Changes to a minibinder for a Parcubacteria helix-turn-helix protein

The surface this binder covers runs from a pair of exposed strands, across helices rich in aromatic and aliphatic side chains, to a more polar patch of helix and loop. It belongs to an HTH cro/C1-type domain-containing protein from the Parcubacteria group. All structures and outcomes here come from computation, with nothing measured by experiment.

Target sequence: MKSKIKTYKTKSGVEYVLFADMKRVALQNPAFRKEYDALGPKYALISAMLDARNKKGMTQAEIAHRAGTTQSAIARFESGRTNPTLEFASRLSRALGARLEIRLLK

Starting binder, 87 residues: GLPPGEEPVSFPELFEFLKALKKAGIKVKIIEYEYITSYAVRIELVLELPGDTKAAVFARRPRRPGETEEEAEEAAEEFLEALEELQ

The predicted pose of the binder on its target:
């Protein structure tokens, strides 16, 4: 028998599980895992760009200006809400003073 | 409230997780939410899963340099709207 998920209660008595436990169980579902894994490259790109912007101390508005886009477009990208084009990623990397390299690993 | 020691997720992680659930045909509803913007952009959610199980999660990012509390509140509201649109 597998995982017994710990449950918790709110002050009003609503029973819930932790997100981490929900995620672990969801990843055992093949359909979910396929969809979640397909988002890995996008998530890696977002994480790399966010880290670079933060290390340079740049605001979303500043990087948007340099990249020729809007602050709202940067915000949507950084929150995962968009599927960026390669052109957008290239412009953003140049605006960050960084070089974007893509590798297919065996 | 969330249990002590529960770590927040990033906004893109939460968004992509919910999007993957929808694409996999797993229906999840946001049944409660709250946001706190005084020192961060923090969103707390209660999700309803199939089978009436509920999950609690929160997402957080620091306030941006120069971001007012009002701007942080608008950002939280926009993200919540985007999450609701996924549903």

The binder's first helix lies against the target's Phe19, Phe32, Tyr36 and Tyr43, and its third strand makes backbone hydrogen bonds with the target's Val17 and Phe19. Each round changes binder residues in the best design so far and is judged against that design.

Round 1 changes proline 12 to valine and phenylalanine 15 to tyrosine in the first helix. The proline rests on the target's Tyr43, Ile46 and Ser79, and the phenylalanine on its Gly80 and Arg81. Predicted affinity falls, and the pair is dropped. Both replacements keep the same partners, so the contacts do not explain the loss.

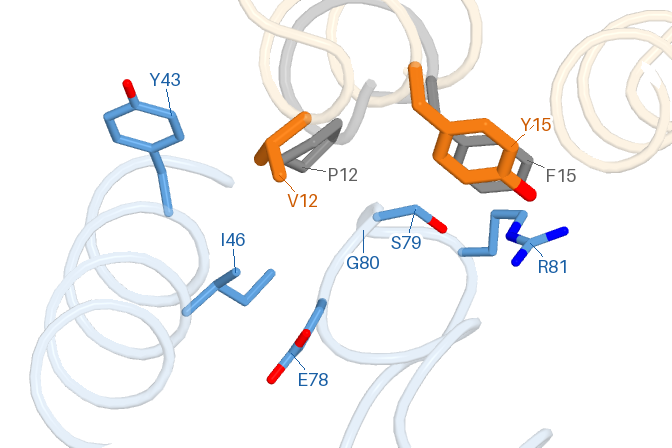
Proline 12 to valine and phenylalanine 15 to tyrosine near the target's Tyr43, Ile46, Ser79 and Arg81, with old side chains gray, new ones orange and target residues blue. Only one of the repeated predictions is pictured each time, with dashes for its possible hydrogen bonds; the text goes by what most predictions agree on, which may be fewer bonds.

Round 2 changes glutamate 13 to aspartate and lysine 23 to alanine in the same helix. The glutamate forms a salt bridge with the target's Lys23 and touches its Tyr43, while the binder's lysine lies against the target's Glu35. The pair is predicted to destabilize the complex severely and is discarded. No reliable bound arrangement emerges. Removing a positive charge beside Glu35 may contribute, but the two effects cannot be separated.

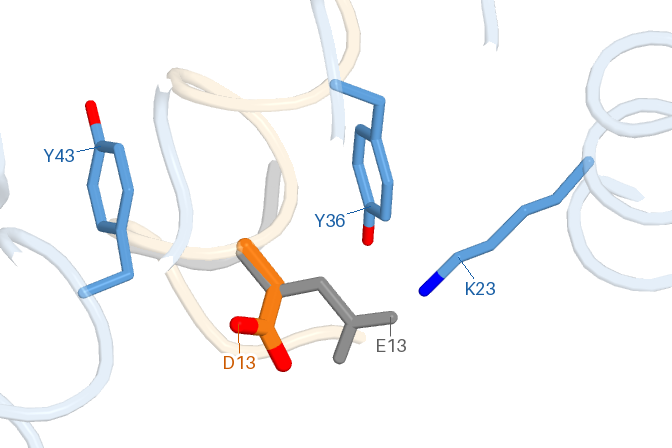
Glutamate 13 to aspartate, with the target's Lys23, Tyr36 and Tyr43.

Round 3 changes glutamate 78 to valine in the second helix, where the glutamate only grazes the target's Arg81. This is expected to hurt binding, so glutamate stays. Valine makes no lasting contact with the target. Perhaps the acid offers a loose attraction to the arginine, or the branched valine suits a helix less well.

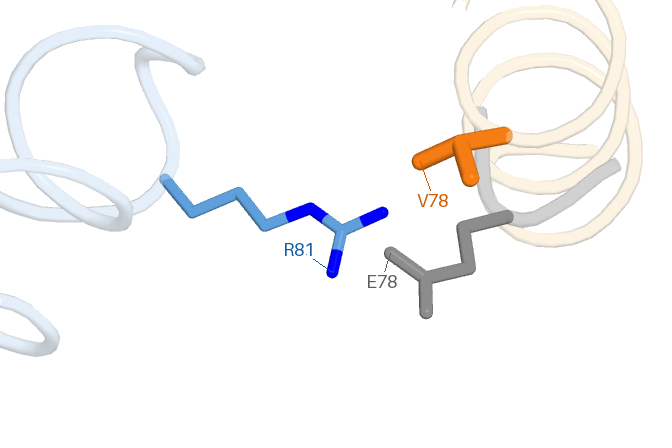
Glutamate 78 to valine, with the target's Arg81.

Round 4 changes glutamate 16 to aspartate and alanine 20 to leucine in the first helix. The glutamate touches the target's Leu39 and pairs with its Lys42, and the alanine faces the target's Phe32, Glu35 and Tyr36. Predicted affinity rises, and both are kept. Aspartate holds the salt bridge and adds a hydrogen bond to the target's Tyr43, while leucine brings more nonpolar surface to the alanine's partners. The binder's Lys23 also gains a salt bridge with the target's Glu35. Either change could be responsible.

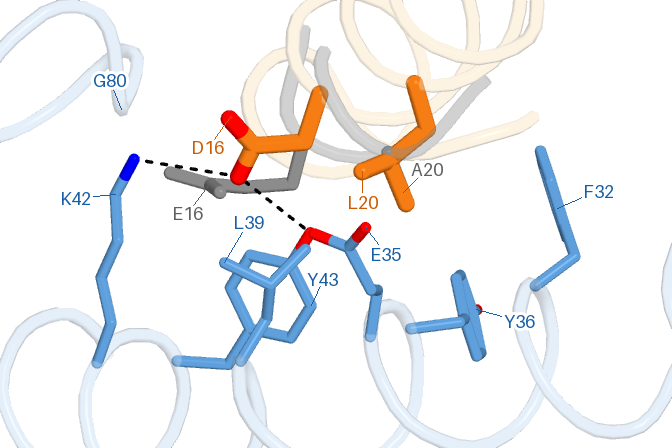
Alanine 20 to leucine and glutamate 16 to aspartate, with the target's Phe32, Tyr36, Lys42 and Tyr43.

Round 5 changes alanine 55 to valine in the third strand, where the alanine touches the target's Met22. The change is predicted to stabilize the complex and is carried forward. Valine reaches the target's Val17 and Phe19 as well as Met22. It probably fills spare hydrophobic space, and its branched shape suits a strand.

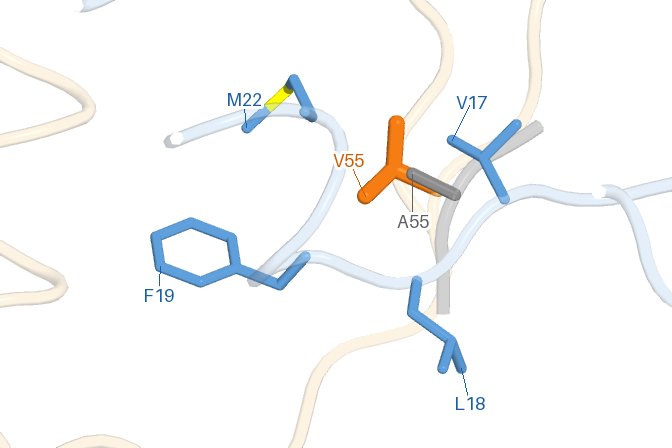
Alanine 55 to valine, with the target's Val17, Phe19 and Met22.

In round 6, phenylalanine 79, which leans from the second helix onto the target's Ser79, changes to histidine. This is predicted to diminish binding and is set aside. Histidine still meets the serine, but the binder's Pro3 and Pro65 lose touch with the target's Leu18 and Asn54, respectively. The smaller, more polar ring may support the binder's placement less well.

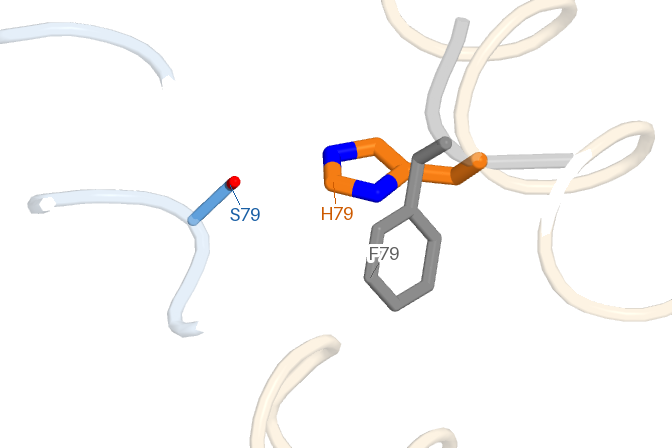
Phenylalanine 79 to histidine, with the target's Ser79.

Round 7 changes proline 3 to alanine and glycine 66 to isoleucine, both in loops. The proline sits on the target's Tyr8, Tyr16 and Leu18, whereas the glycine hardly reaches its Thr59. Predicted affinity falls, and neither is kept. Isoleucine finds the target's Gly57 and Met58, but alanine only skims Tyr16 and Leu18, and the binder's Arg64 loses its salt bridge with the target's Glu78. Those losses plausibly outweigh the new packing.

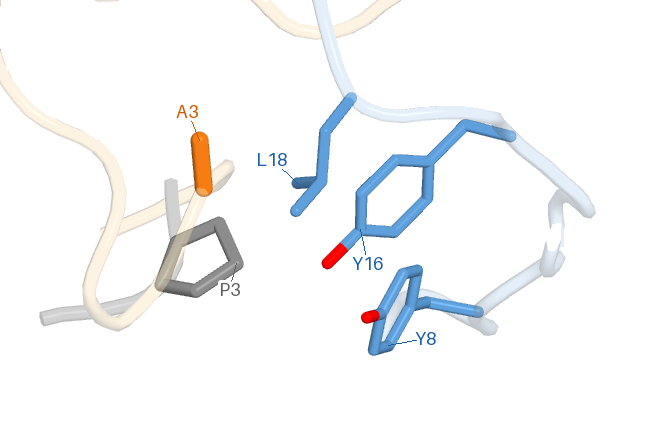
Proline 3 to alanine, with the target's Tyr8, Tyr16 and Leu18.

Round 8 changes arginine 64 to lysine. This loop arginine lies against the target's Gln60 and pairs with its Glu78, close to the like-charged Arg53. The swap is expected to hurt binding, and arginine remains. Lysine keeps both the salt bridge and the unfavorable positive neighbor but gives up the packing, which suggests that surface contact matters here.

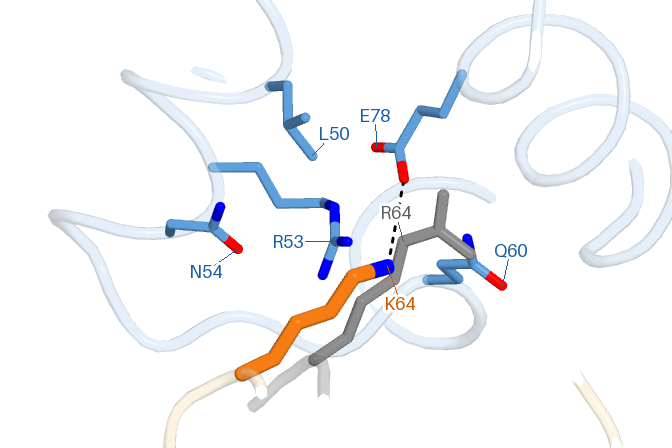
Arginine 64 to lysine, with the target's Arg53, Gln60 and Glu78.

Round 9 changes proline 4 to glutamate in the opening loop and threonine 37 to valine in the first strand. Neither old residue has a persistent target contact. The pair is predicted to boost binding and joins the best design so far. The new residues also stay clear of the target, and the binder's Pro3 loses the target's Tyr16, so the contacts leave this gain unexplained.

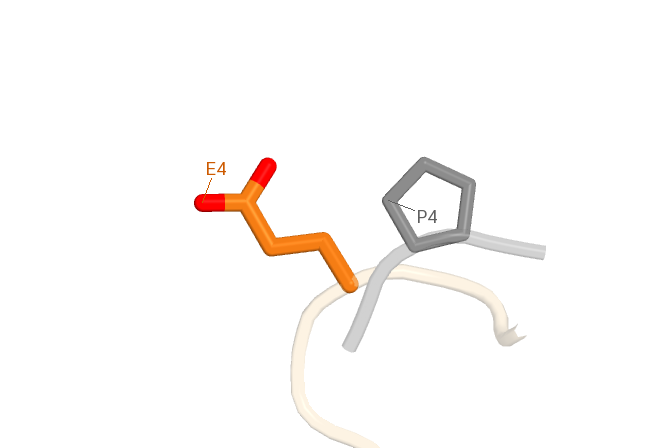
Proline 4 to glutamate, with no target residue near enough to draw.

Round 10 changes leucine 20 to isoleucine and glutamate 78 to aspartate. The leucine now nestles among the target's Phe32, Glu35, Tyr36 and Leu39, and the glutamate brushes its Arg81. Predicted affinity drops, and the pair is rejected. Isoleucine misses Leu39, aspartate remains marginal, and the binder's Ala82 parts from Arg81. Branching next to the backbone may fit position 20 less well, though that change is not isolated.

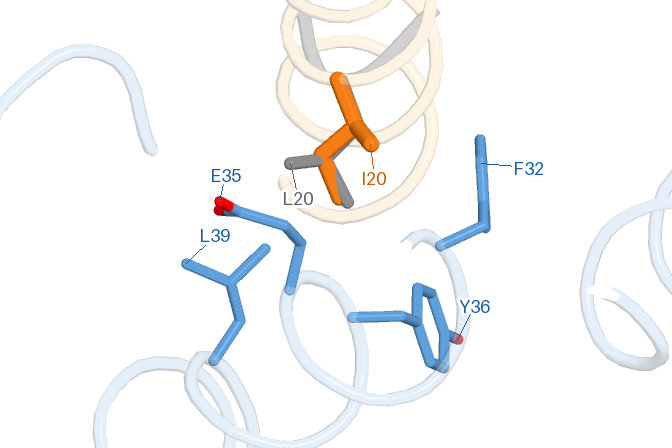
Leucine 20 to isoleucine, with the target's Phe32, Glu35, Tyr36 and Leu39.

Round 11 changes phenylalanine 17 to methionine in the first helix. The ring is surrounded by the target's Phe19, Met22, Lys23, Phe32 and Tyr36. Predicted affinity holds about level, and phenylalanine is retained. Methionine keeps these partners except Met22, so a flexible hydrophobic chain can apparently stand in for the ring.

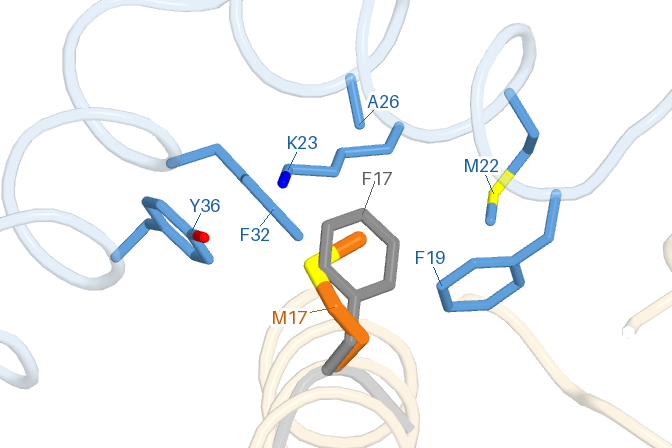
Phenylalanine 17 to methionine, with the target's Phe19, Met22, Phe32 and Tyr36.

Round 12 changes leucine 20 to asparagine and lysine 23 to tyrosine. The leucine fills the site between the target's Phe32 and Leu39, and the lysine pairs with its Glu35. Together they are predicted to diminish binding sharply, and both are discarded. Asparagine touches only Phe32, and tyrosine finds no stable partner. Losing hydrophobic packing and a salt bridge at once probably loosens this stretch of helix.

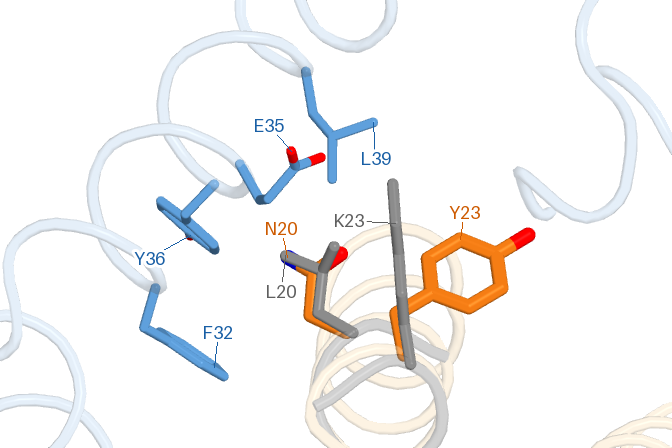
Leucine 20 to asparagine and lysine 23 to tyrosine, with the target's Phe32, Glu35, Tyr36 and Leu39.

Round 13 changes aspartate 16 to isoleucine, leucine 49 to alanine and arginine 64 to glutamine. The aspartate bonds with the target's Lys42 and Tyr43, the leucine reaches from the second strand to its Met22, and the arginine now just sits near its Arg53. Predicted affinity is essentially unchanged, and the set is not adopted. Isoleucine packs against the target's Leu39, Tyr43 and Gly80, alanine loses Met22, and glutamine hydrogen bonds to Arg53. Relief of charge repulsion may offset the lost contacts.

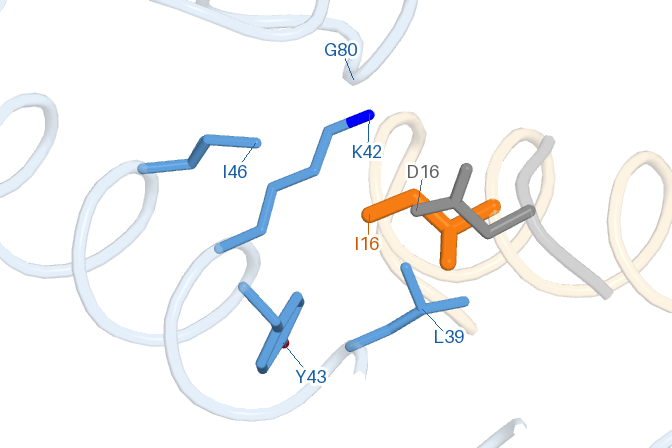
Aspartate 16 to isoleucine, with the target's Leu39, Lys42, Tyr43 and Gly80.

Round 14 changes leucine 14, a first-helix residue in faint contact with the target's Phe19, to phenylalanine. This is predicted to destabilize the complex, so leucine stays. The new ring does settle against Phe19, and the contacts offer no reason for the loss. Its bulk might strain the binder's own packing.

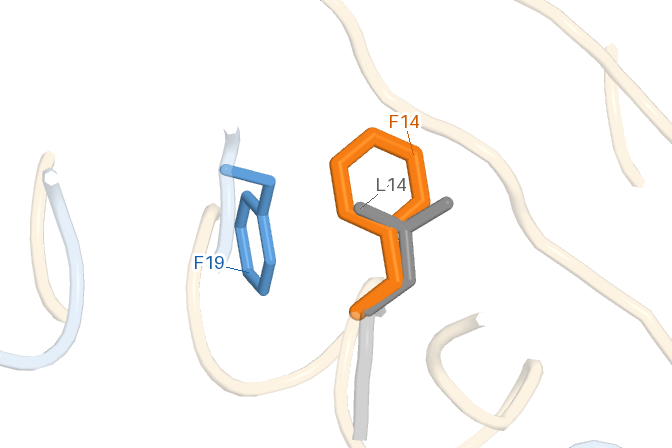
Leucine 14 to phenylalanine, with the target's Phe19.

Round 15 changes glutamate 6 to aspartate, lysine 54 to glutamine and glutamate 78 to tyrosine. Glu6 touches the target's Leu18, Lys54 lies along its Val14 and Tyr16 with a backbone bond to Val17, and the binder's Glu78 is at the fringe of the target's Arg81. Predicted affinity falls steeply, and all three are dropped. Aspartate loses Leu18, but glutamine keeps the lysine's contacts and tyrosine hydrogen bonds to Arg81. The contacts hardly account for so large a fall.

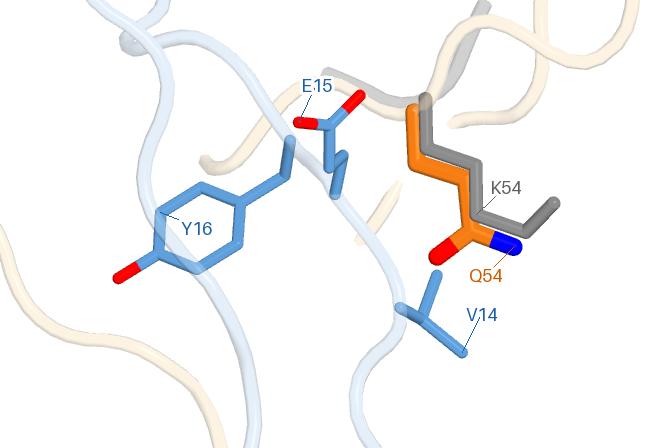
Lysine 54 to glutamine, with the target's Val14, Glu15 and Tyr16.

Round 16 changes glutamate 13 to aspartate, aspartate 16 to methionine and arginine 64 to phenylalanine. The glutamate bonds with the target's Lys23 and Tyr36, the aspartate with its Lys42 and Tyr43, and the arginine sits by its Arg53. The trio is expected to help binding and is carried forward. Asp13 preserves the glutamate's bonds, Met16 lies against Lys42 and Tyr43, and Phe64 covers the target's Leu50 and Gln60. The binder's Ser10 gains a hydrogen bond to Tyr43. Trading repulsion for packing at position 64 is a plausible contributor, and the acceptance of Asp13 points suspicion for round 2 toward the lost lysine.

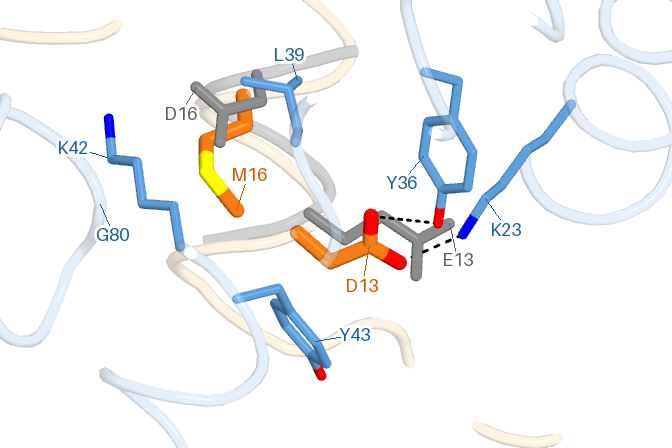
Aspartate 16 to methionine and glutamate 13 to aspartate, with the target's Lys23, Tyr36, Lys42 and Tyr43.

Round 17 changes phenylalanine 79 to tyrosine and alanine 82 to leucine in the second helix, where they touch the target's Ser79 and Arg81, respectively. The pair is predicted to destabilize the complex greatly and is rejected. The binder shifts, with tyrosine on the target's Leu50 and leucine on its Glu78 and Ser79, while the binder's Ser10 and Pro12 pull away from the target's Tyr43. The added bulk probably pushes the first helix out of place.

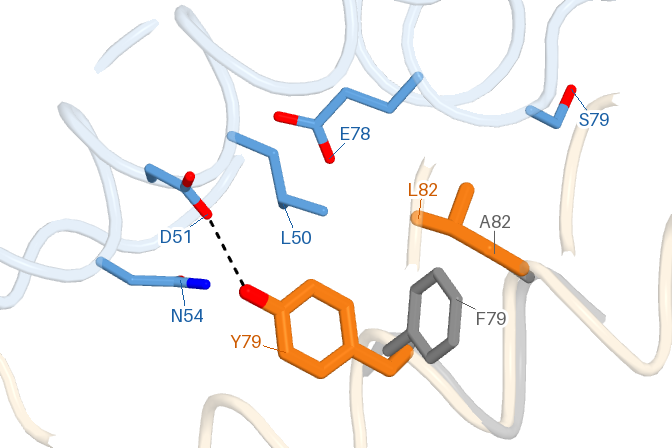
Alanine 82 to leucine and phenylalanine 79 to tyrosine, with the old binder laid onto the new pose near the target's Leu50, Glu78 and Ser79.

Round 18 changes aspartate 13 to arginine and phenylalanine 64 to isoleucine. The aspartate bonds with the target's Lys23 and Tyr36, and the phenylalanine rests on its Leu50 and Gln60. These changes are expected to hurt binding and are not kept. Arginine puts a positive charge beside Lys23, while isoleucine leaves Leu50 and touches the target's Arg53, Thr59 and Gln60. Repulsion and poorer hydrophobic cover could each contribute.

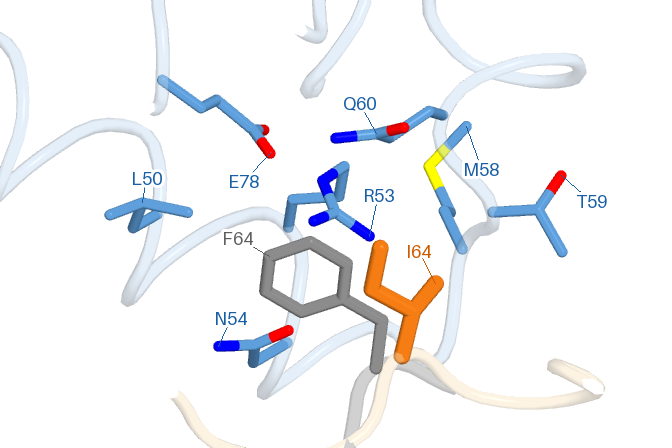
Phenylalanine 64 to isoleucine, with the target's Leu50, Arg53, Thr59 and Gln60.

The best design overall is the one from round 16, which differs from the start by Glu4, Asp13, Met16, Leu20, Val37, Val55 and Phe64. Its predicted affinity is far higher, and its interface is modelled with confidence.

Final binder: GLPEGEEPVSFPDLFMFLKLLKKAGIKVKIIEYEYIVSYAVRIELVLELPGDTKVAVFARRPRFPGETEEEAEEAAEEFLEALEELQ

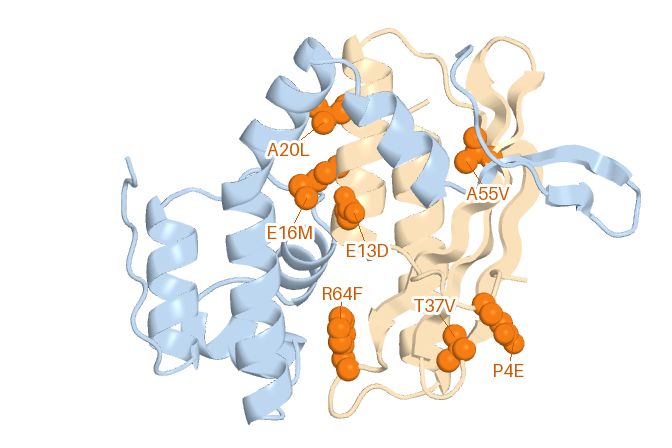
The whole final complex, with the target pale blue, the binder pale orange and side chains that differ from the start as orange spheres.

The predictions favor a binder that covers the target's Phe19, Met22, Phe32 and Tyr36 with hydrophobic side chains: phenylalanine or methionine at 17, leucine at 20, and valine at 55 on a strand paired with the target's backbone. Of these, only the valine is shown to be a gain on its own. Around that core, they favor an acid at 13 facing the target's Lys23 and a lysine at 23 facing its Glu35. Position 16 can trade its salt bridge for nonpolar packing on the target's Tyr43, and the best design sets an aromatic ring at 64 against the target's Leu50. The binder's Pro3, Pro12, Leu14, Phe15, Glu78 and Phe79 are best left alone, although some were only changed in combination. The predictions argue against positive charge beside the target's Lys23 or Arg53, a small polar residue at 20, removal of the binder's Lys23, and added bulk at 79 and 82 together.